# Mutations in an antibody Fv directed at a bacterial cupin domain

A surface that mixes hydrophobic side chains with acidic and basic ones poses a double problem: a binder has to cover the nonpolar groups without burying charges that lack a partner. The site examined here, on a bacterial quercetin 2,3-dioxygenase C-terminal cupin domain-containing protein, was of this kind. All structures and outcomes were computed, and no affinity was measured.

Target sequence: MSNAVVINLREVREIDARVFLSGPLGRIRLPQFEPGQQETLIAEDQEHTLFIVRGNGTAVTGSTTVPLRAGVALTLPLGSSVTVEAGDEGLELFIASLTTPQTAGAAR

Starting Fv: VH: EVTLKESGPALVKPTQTLTLTCTFSGFSASSDDMQVGWIRQPPGKALEWLANIFYDNDKRYNPSLKNRLTISKDTSKNQVVLTMTNMDPVDTATYYCARRLYNLLAVWGQGTMVTVSS VL: DIQMTQSPSSLSASVGDRVTITCLASEDIQIFLAWYQQKPGKAPKLLIYAASRLQSGVPSRFSGSGSGTDYTLTISSLQPEDFATYYCQQQYSLPQTFGGGTKVEIK

Here is the predicted structure of the unmutated complex.
């Protein structure tokens, strides 16, 4: 019998959800970026979902720049990438990385 | 292959500040999954967690030691540095740095023995 | 802080024996528990994470079980290279505390 798992990601920062769940959810984390800090996320073999918890910033995907603020969600399908930069308030975001079915696209 | 190596003085006098450097390879200090922790082990005693540093520059300290510890990273040198102030003979221990993956201490350095005595 | 109590503190066993080491947490740690092996003069090596999952490269004679507050490391058939001290660690909350260790001596 499995129960709900409750953990504070602000405390432990990240976990591997596969130890608790049988679905595609893998790495989950809650990074906190200081003003001006950047990170590039690339969906090579996992897709990513980002959710902005607090703060402000920008996301650049391709030639498109979009503002980030609490409540904004981004999804990265396989083959895509995003560069996230924290603004003056910093940026706290939840990131879930998901494994896909065996194939990424048409061929291996 | 991930490897980590601790460096610093083997002997420190009471009240002095200890500075330890963790130099690692096989992963980058700038990667989006970089996490490094420090752990110590007094001779014949259990392991004690000291501090973690994360890729987003978040830092966590053992509450029992928090006013004595500072952790930082130097991304250009692939290094993490731990500073511990006001050393005492009870702080004599082997000090380890380790790569964290998720919430795990996956790969450890060989450790460096630090003796605190006058 | 979550206290981790390991037992026994030491044991002696023969090659081929089944060895069991217990770790008790002062609070429910929801399988956020790891086991490490430390040989004399060496750094600890991760054996098991999430209570029961074997780290890559660890022999299958090592197994872990448990939930809630009670956790067990088992070595099904002790080998000469298993002479070491074993530590548990809770990874549920900070500080991520270790047990006191169990020294396994081979007769």
């Amino acid at each position: 019998m499995s129960n709900a798992v409750v953990i504070n990601l602000r405390e432990v920062r990240e976990i591997d959800a596969r130890v608790f769940l049988s679905g595609p959810l893998g790495r989950i984390r809650l990074p906190q970026f200081e003003p001006g800090q950047q990170e590039t996320l690339i969906a090579e073999d996992q897709e990513h979902t980002l959710f902005i918890v607090r703060g402000n910033g920008t996301a650049v995907t391709g030639s498109t720049t979009v503002p980030l603020r609490a409540g904004v969600a981004l999804t990265l399908p396989l083959g895509s990438s995003v560069t996230v930069e924290a603004g003056d308030e910093g940026l706290e975001l939840f990131i879930a990385s998901l494994t896909t079915p065996q194939t990424a696209g048409a061929a291996r | 292959e991930v490897t980590l190596k601790e460096s610093g003085p083997a002997l420190v006098k009471p009240t002095q500040t200890l500075t330890l450097t963790c130099t690692f390879s096989g992963f980058s200090a700038s990667s989006d999954d970089m996490q490094v922790g420090w752990i110590r082990q007094p001779p014949g005693k259990a392991l004690e967690w000291l501090a973690n540093i994360f890729y987003d520059n978040d830092k966590r300290y053992n509450p029992s030691l928090k006013n004595r510890l500072t952790i930082s990273k130097d991304t250009s040198k692939n290094q993490v540095v731990l500073t511990m102030t006001n050393m005492d003979p009870v702080d004599t221990a082997t000090y380890y740095c380790a790569r964290r993956l998720y919430n795990l201490l996956a790969v450890w350095g060989q450790g460096t023995m630090v003796t605190v005595s006058s | 802080d979550i206290q981790m109590t390991q037992s026994p503190s030491s044991l002696s066993a023969s090659v081929g024996d089944r060895v069991t080491i217990t770790c008790l947490a002062s609070e429910d740690i929801q399988i956020f528990l790891a086991w490490y092996q430390q040989k004399p003069g060496k750094a600890p090596k991760l054996l098991i994470y999430a209570a029961s999952r074997l780290q890559s490269g660890v022999p299958s004679r090592f197994s872990g079980s448990g939930s809630g507050t009670d956790y067990t490391l088992t070595i099904s058939s002790l080998q000469p290279e298993d002479f070491a001290t074993y530590y548990c660690q809770q990874q549920y909350s900070l500080p991520q505390t270790f047990g006191g260790g169990t020294k396994v001596e081979i007769k």

Numbering is sequential along each chain. Binder residues carry the prefix VH or VL, and unprefixed residues belong to the target. Each design was compared with its parent sequence, the best one up to that point.

Design 1. VH N103S, VL F32G and VL Y92S were introduced together. In the starting Fv, VH N103 grazed E14 and I15, VL F32 lay against V5, I7, I15 and F20, and VL Y92 touched I7 and hydrogen-bonded to the V6 backbone. Predicted affinity fell sharply relative to the parent sequence. The variant could not be placed reliably on the target. Removing two aromatic rings from a hydrophobic patch was a plausible cause, although this design did not separate the three mutations.

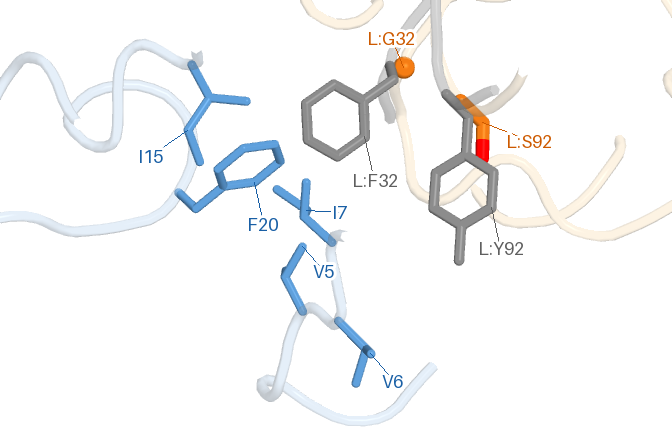
VL F32G and VL Y92S are shown with V5, V6, I7, I15 and F20, with old side chains in gray, new ones in orange and target residues in blue. These views use one predicted model apiece and draw its polar contacts as dashes; the discussion ignores those that don't recur across predictions.

Design 2. VL I31V shortened a CDR-L1 side chain that rested on F20. With this mutation in place, the binder was predicted to roughly match the parent sequence, which was retained. The valine only just reached F20, and both the VL A50 contact with V19 and the VL Y92 hydrogen bond to V6 were lost. These contacts appeared to contribute little.

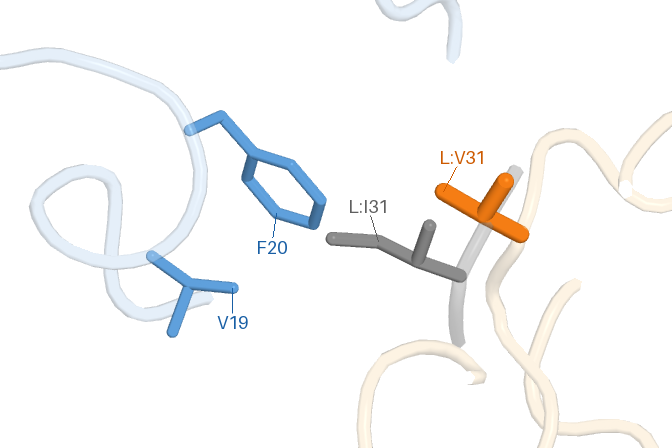
VL I31V is shown with target V19 and F20.

Design 3. VL F32A removed the CDR-L1 ring that covered V5, I7, I15 and F20. The modelled hold on the target loosened greatly, and no dependable binding geometry emerged. A methyl group was presumably too small to cover this nonpolar patch. Truncation here could also have been enough to explain design 1.

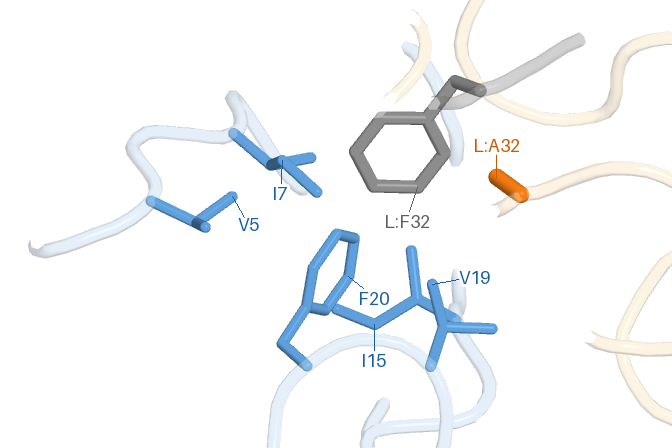
VL F32A is shown with target V5, I7, I15, V19 and F20.

Design 4. VH F54W enlarged a CDR-H2 aromatic residue that lay against R13. The variant was predicted to bind better than the parent sequence and replaced it. The tryptophan kept the R13 contact, while VH N103 gained hydrogen bonds to the V12 and E14 backbone and VL Q30 settled against V6. Hydrogen bonds from VH R60 to the E11 backbone and from VH Y102 to R18 were lost, as was VL A50 packing against V19. The indole may have offered arginine a broader face, with small adjustments elsewhere adding to the gain.

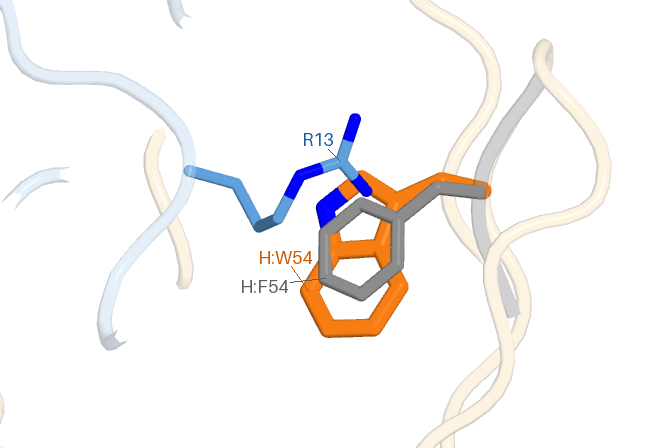
VH F54W is shown with target R13.

Design 5. VH D58L replaced a CDR-H2 aspartate that lay against R13 and formed a salt bridge with it. According to the prediction, the variant bound better than the parent sequence, and it was carried forward with VH W54. Leucine contacted both R13 and Q32, and the positive charge of VH R60 no longer sat close to R13. Added packing and reduced repulsion probably outweighed the lost salt bridge in this background.

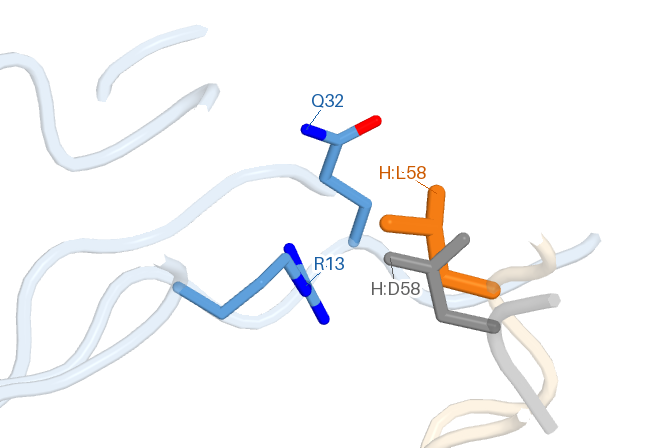
VH D58L is shown with target R13 and Q32.

Design 6. VH R60L removed a CDR-H2 arginine that by then only brushed R10. In the model, the mutation strongly disfavored binding. Leucine lay against R13 and the Fv shifted, bringing VH S31 to D45 and VH D32 to E44. VH D32 lost its salt bridge and backbone hydrogen bond to R27, and VH W54 lost its packing against R13. In this sequence, the new contacts apparently did not repay those given up.

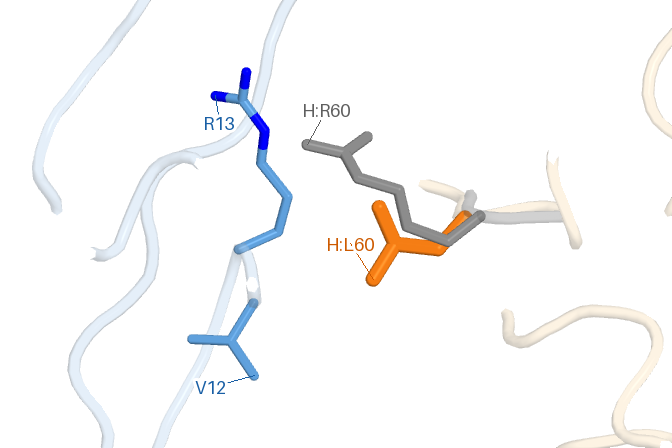
VH R60L is shown with target V12 and R13, with the old binder laid onto the new pose.

Design 7. VL A50V enlarged a CDR-L2 residue that made marginal contact with V19. Predicted affinity stayed about level with that of the parent sequence, and the mutation was not kept. Valine reached both V19 and F20, so there was room for it, but the added contact brought no evident benefit.

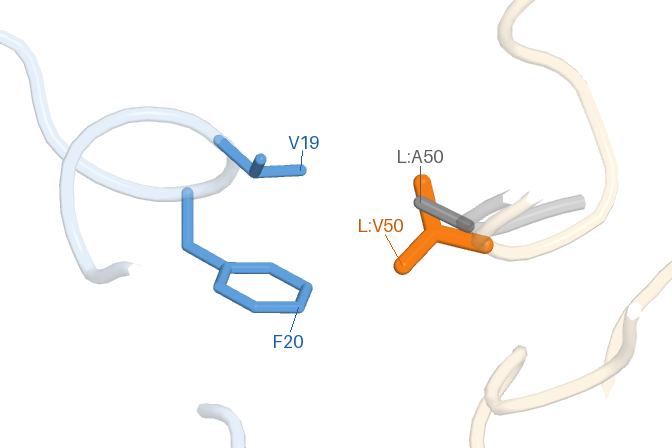
VL A50V is shown with target V19 and F20.

Design 8. VH R100A truncated a CDR-H3 arginine that had no persistent contact with the target. With alanine in place, the binder approximately matched the parent sequence in the prediction, and the parent was retained. Alanine made no stable contact either, consistent with a position that contributed little directly.

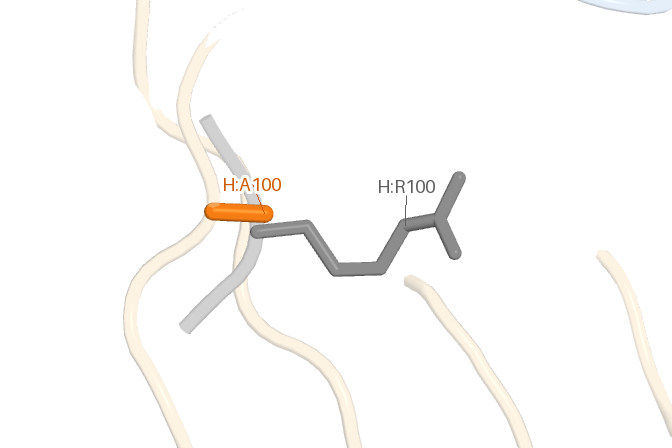
VH R100A is shown with no target residue close enough to be drawn.

Design 9. VH D33Q neutralized a CDR-H1 residue at the fringe of R27. The computed hold on the target was essentially unchanged, and the mutation was set aside. Glutamine also only skimmed R27, and VL Y92 lost its contact with I7. The original charge was probably too peripheral to matter.

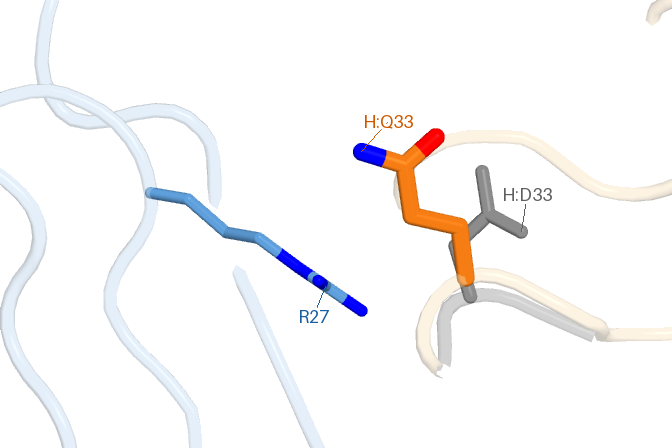
VH D33Q is shown with target R27.

Design 10. VH D56F replaced a CDR-H2 aspartate that formed a salt bridge with R13 and lay against P31, Q32 and F33. It also hydrogen-bonded to the Q32 backbone and, through its own backbone, to Q37. Relative to the parent sequence, the variant was expected to bind worse. Phenylalanine contacted P31, F33 and E39 and kept the Q37 bond, but lost the links to R13 and Q32. Nearby, VH Y55 exchanged R29 and P31 for E14, and VH R60 again approached R13. Nonpolar contact seemed a poor substitute for the carboxylate's polar interactions.

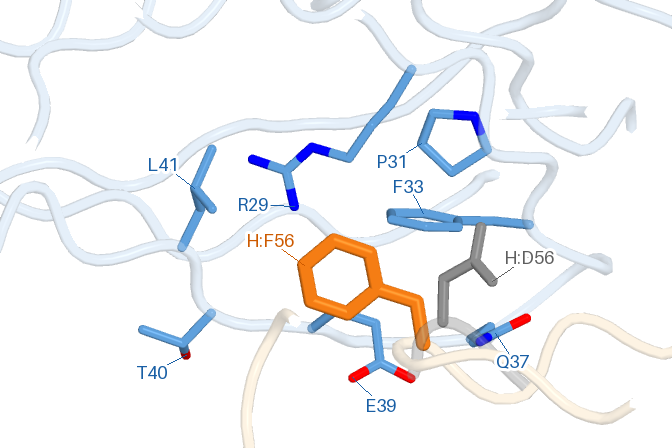
VH D56F is shown with target R29, P31, F33, Q37, E39, T40 and L41, with the old binder laid onto the new pose.

Design 11. VH D56Q exchanged the same aspartate, the partner of R13 and the P31–F33 loop, for a longer, neutral amide. According to the prediction, this variant bound far worse than the parent sequence. Glutamine retained only the P31 contact and the backbone bond to Q37. Elsewhere, VH L58 lost Q32, VH N103 lost its bond to V12, and VL F32 lost I15. Both substitutions suggested a need for a short, negatively charged side chain, and the wider packing of phenylalanine may have softened its penalty.

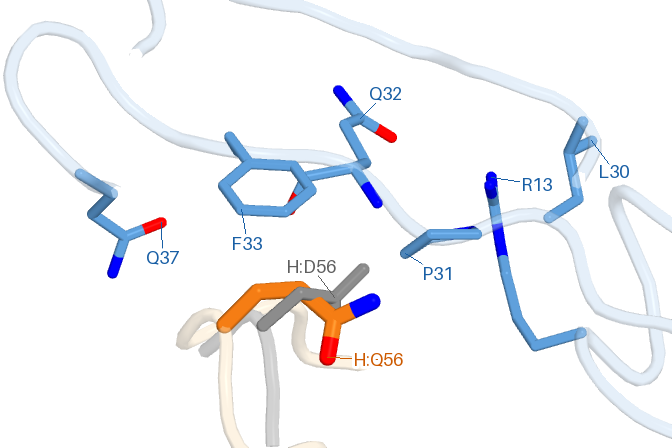
VH D56Q is shown with target R13, L30, P31, Q32, F33 and Q37.

Design 12. VH Y102F removed the hydroxyl from a CDR-H3 ring that contacted E14, I15, D16 and R27. The mutation had a roughly neutral influence on predicted binding and was not adopted. Phenylalanine kept the same neighbors, suggesting that the ring sufficed for this packing.

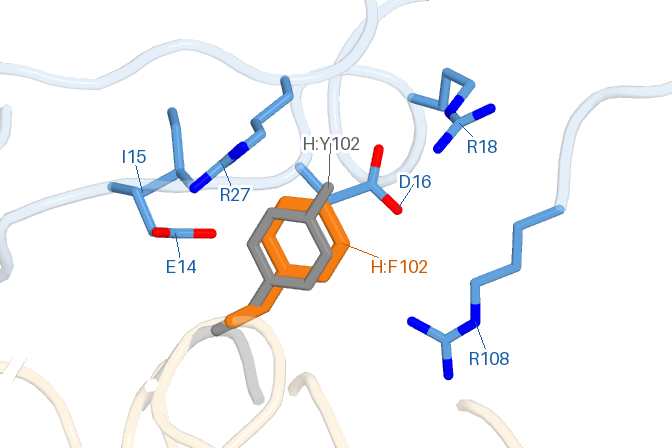
VH Y102F is shown with target E14, I15, D16, R18, R27 and R108.

Design 13. VH Q35W replaced a CDR-H1 glutamine that hydrogen-bonded to E14. Predicted affinity dropped far below that of the parent sequence, and the model gave no trustworthy arrangement of the complex. Loss of the hydrogen bond, crowding by the indole, or both could have been responsible.

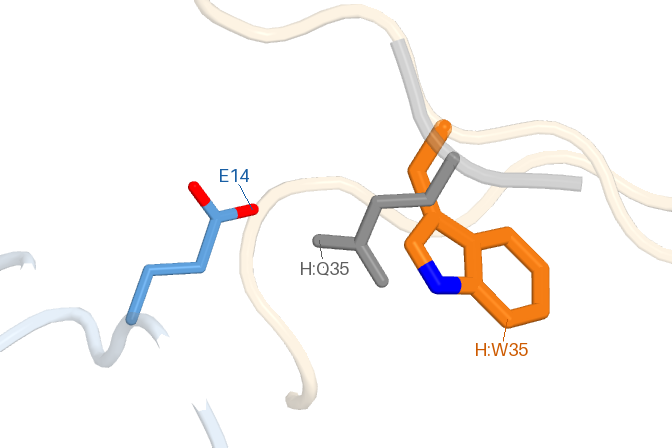
VH Q35W is shown with target E14.

Design 14. VL F32L put an aliphatic side chain in place of the ring over V5, I7, I15 and F20. The binder was predicted to perform about as well as the parent sequence, which was kept. Leucine retained I7 and F20, while VL Y92 lost its contact with I7. Set beside the alanine and glycine variants, this suggested that hydrophobic bulk mattered more here than aromaticity.

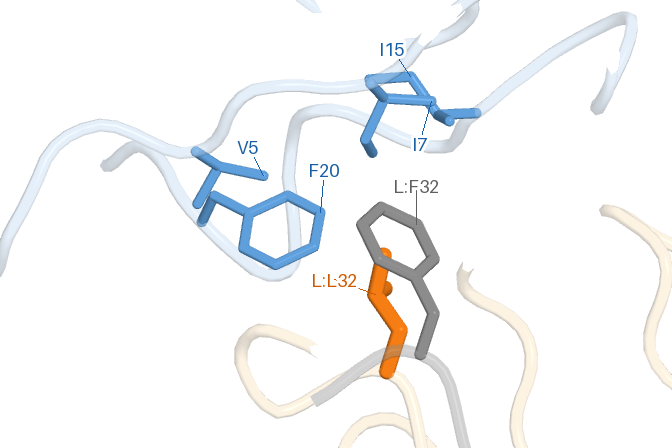
VL F32L is shown with target V5, I7, I15 and F20.

Design 15. VH L58D, VH R60L and VH R100A were combined. In the parent sequence, VH L58 contacted R13 and Q32, VH R60 grazed R10, and VH R100 had no lasting target contact. The predicted hold on the target tightened, and all three mutations were kept. The Fv shifted, with VH L60 lying against V12 and R13. The restored VH D58 formed a salt bridge with R13, touched P31 and hydrogen-bonded to the Q32 backbone, while VH A100 made no stable contact. VH D32 gained packing and a hydrogen bond to the backbone at E44 despite their like charges, VH Q35 lost its bond to E14, and VH Y55 left R29 and P31. Alone, VH R60L had been strongly unfavorable and VH R100A neutral, and VH L58D reversed an earlier gain, so the effects appeared interdependent. Aspartate may have paired better with R13 once the nearby VH arginine was gone, but no single mutation could be credited.

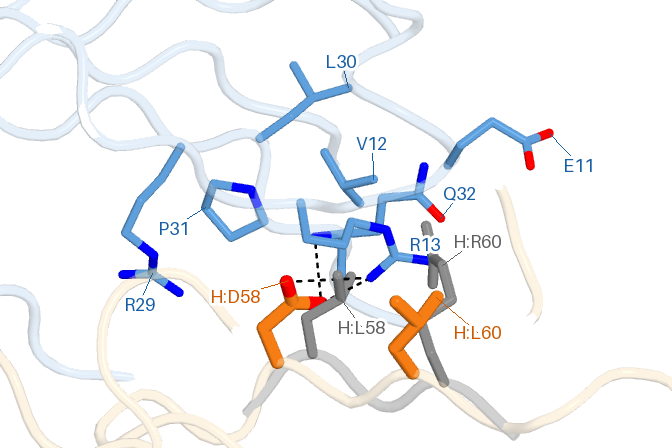
VH L58D and VH R60L are shown with target E11, V12, R13, R29, L30, P31 and Q32, with the old binder laid onto the new pose.

Design 15 was the best overall, with a confidently modelled interface and far better predicted binding than the starting Fv. It differed from the start by VH F54W, VH R60L and VH R100A.

Final Fv: VH: EVTLKESGPALVKPTQTLTLTCTFSGFSASSDDMQVGWIRQPPGKALEWLANIWYDNDKLYNPSLKNRLTISKDTSKNQVVLTMTNMDPVDTATYYCARALYNLLAVWGQGTMVTVSS VL: DIQMTQSPSSLSASVGDRVTITCLASEDIQIFLAWYQQKPGKAPKLLIYAASRLQSGVPSRFSGSGSGTDYTLTISSLQPEDFATYYCQQQYSLPQTFGGGTKVEIK

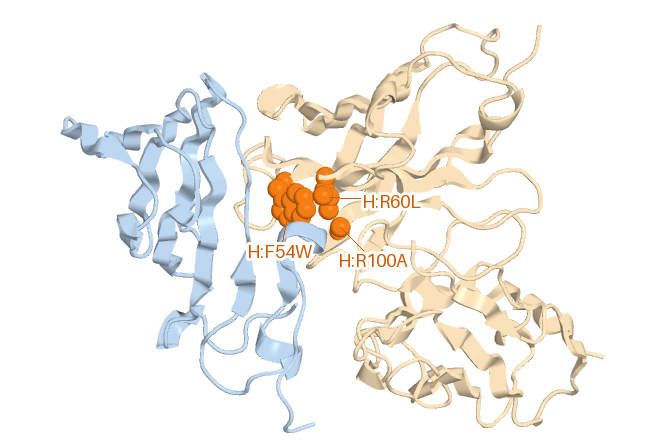
The whole final complex is shown with the target in pale blue, the binder in pale orange and the side chains that differ from the start as orange spheres.

Overall, the predictions favored hydrophobic cover from VL and a mixture of aromatic and acidic residues from VH. The patch formed by V5, I7, I15 and F20 called for a large nonpolar side chain at VL 32, either phenylalanine or leucine. Beside R13, tryptophan was preferred to phenylalanine at VH 54. Aspartate was preferred at VH 56, where it paired with R13 in the earlier pose and R29 in the final one. VH 58 and VH 60 were best chosen together: leucine at VH 58 suited arginine at VH 60, but the best design placed VH D58 and VH L60 around R13, in a sequence that also carried VH A100. Either tyrosine or phenylalanine served at VH 102, and the mutations tested at VL 31, VL 50 and VH 33 made little difference. The predictions disfavored a very small residue at VL 32, larger neutral replacements for VH D56, tryptophan at VH 35, and VH R60L on its own beside VH L58.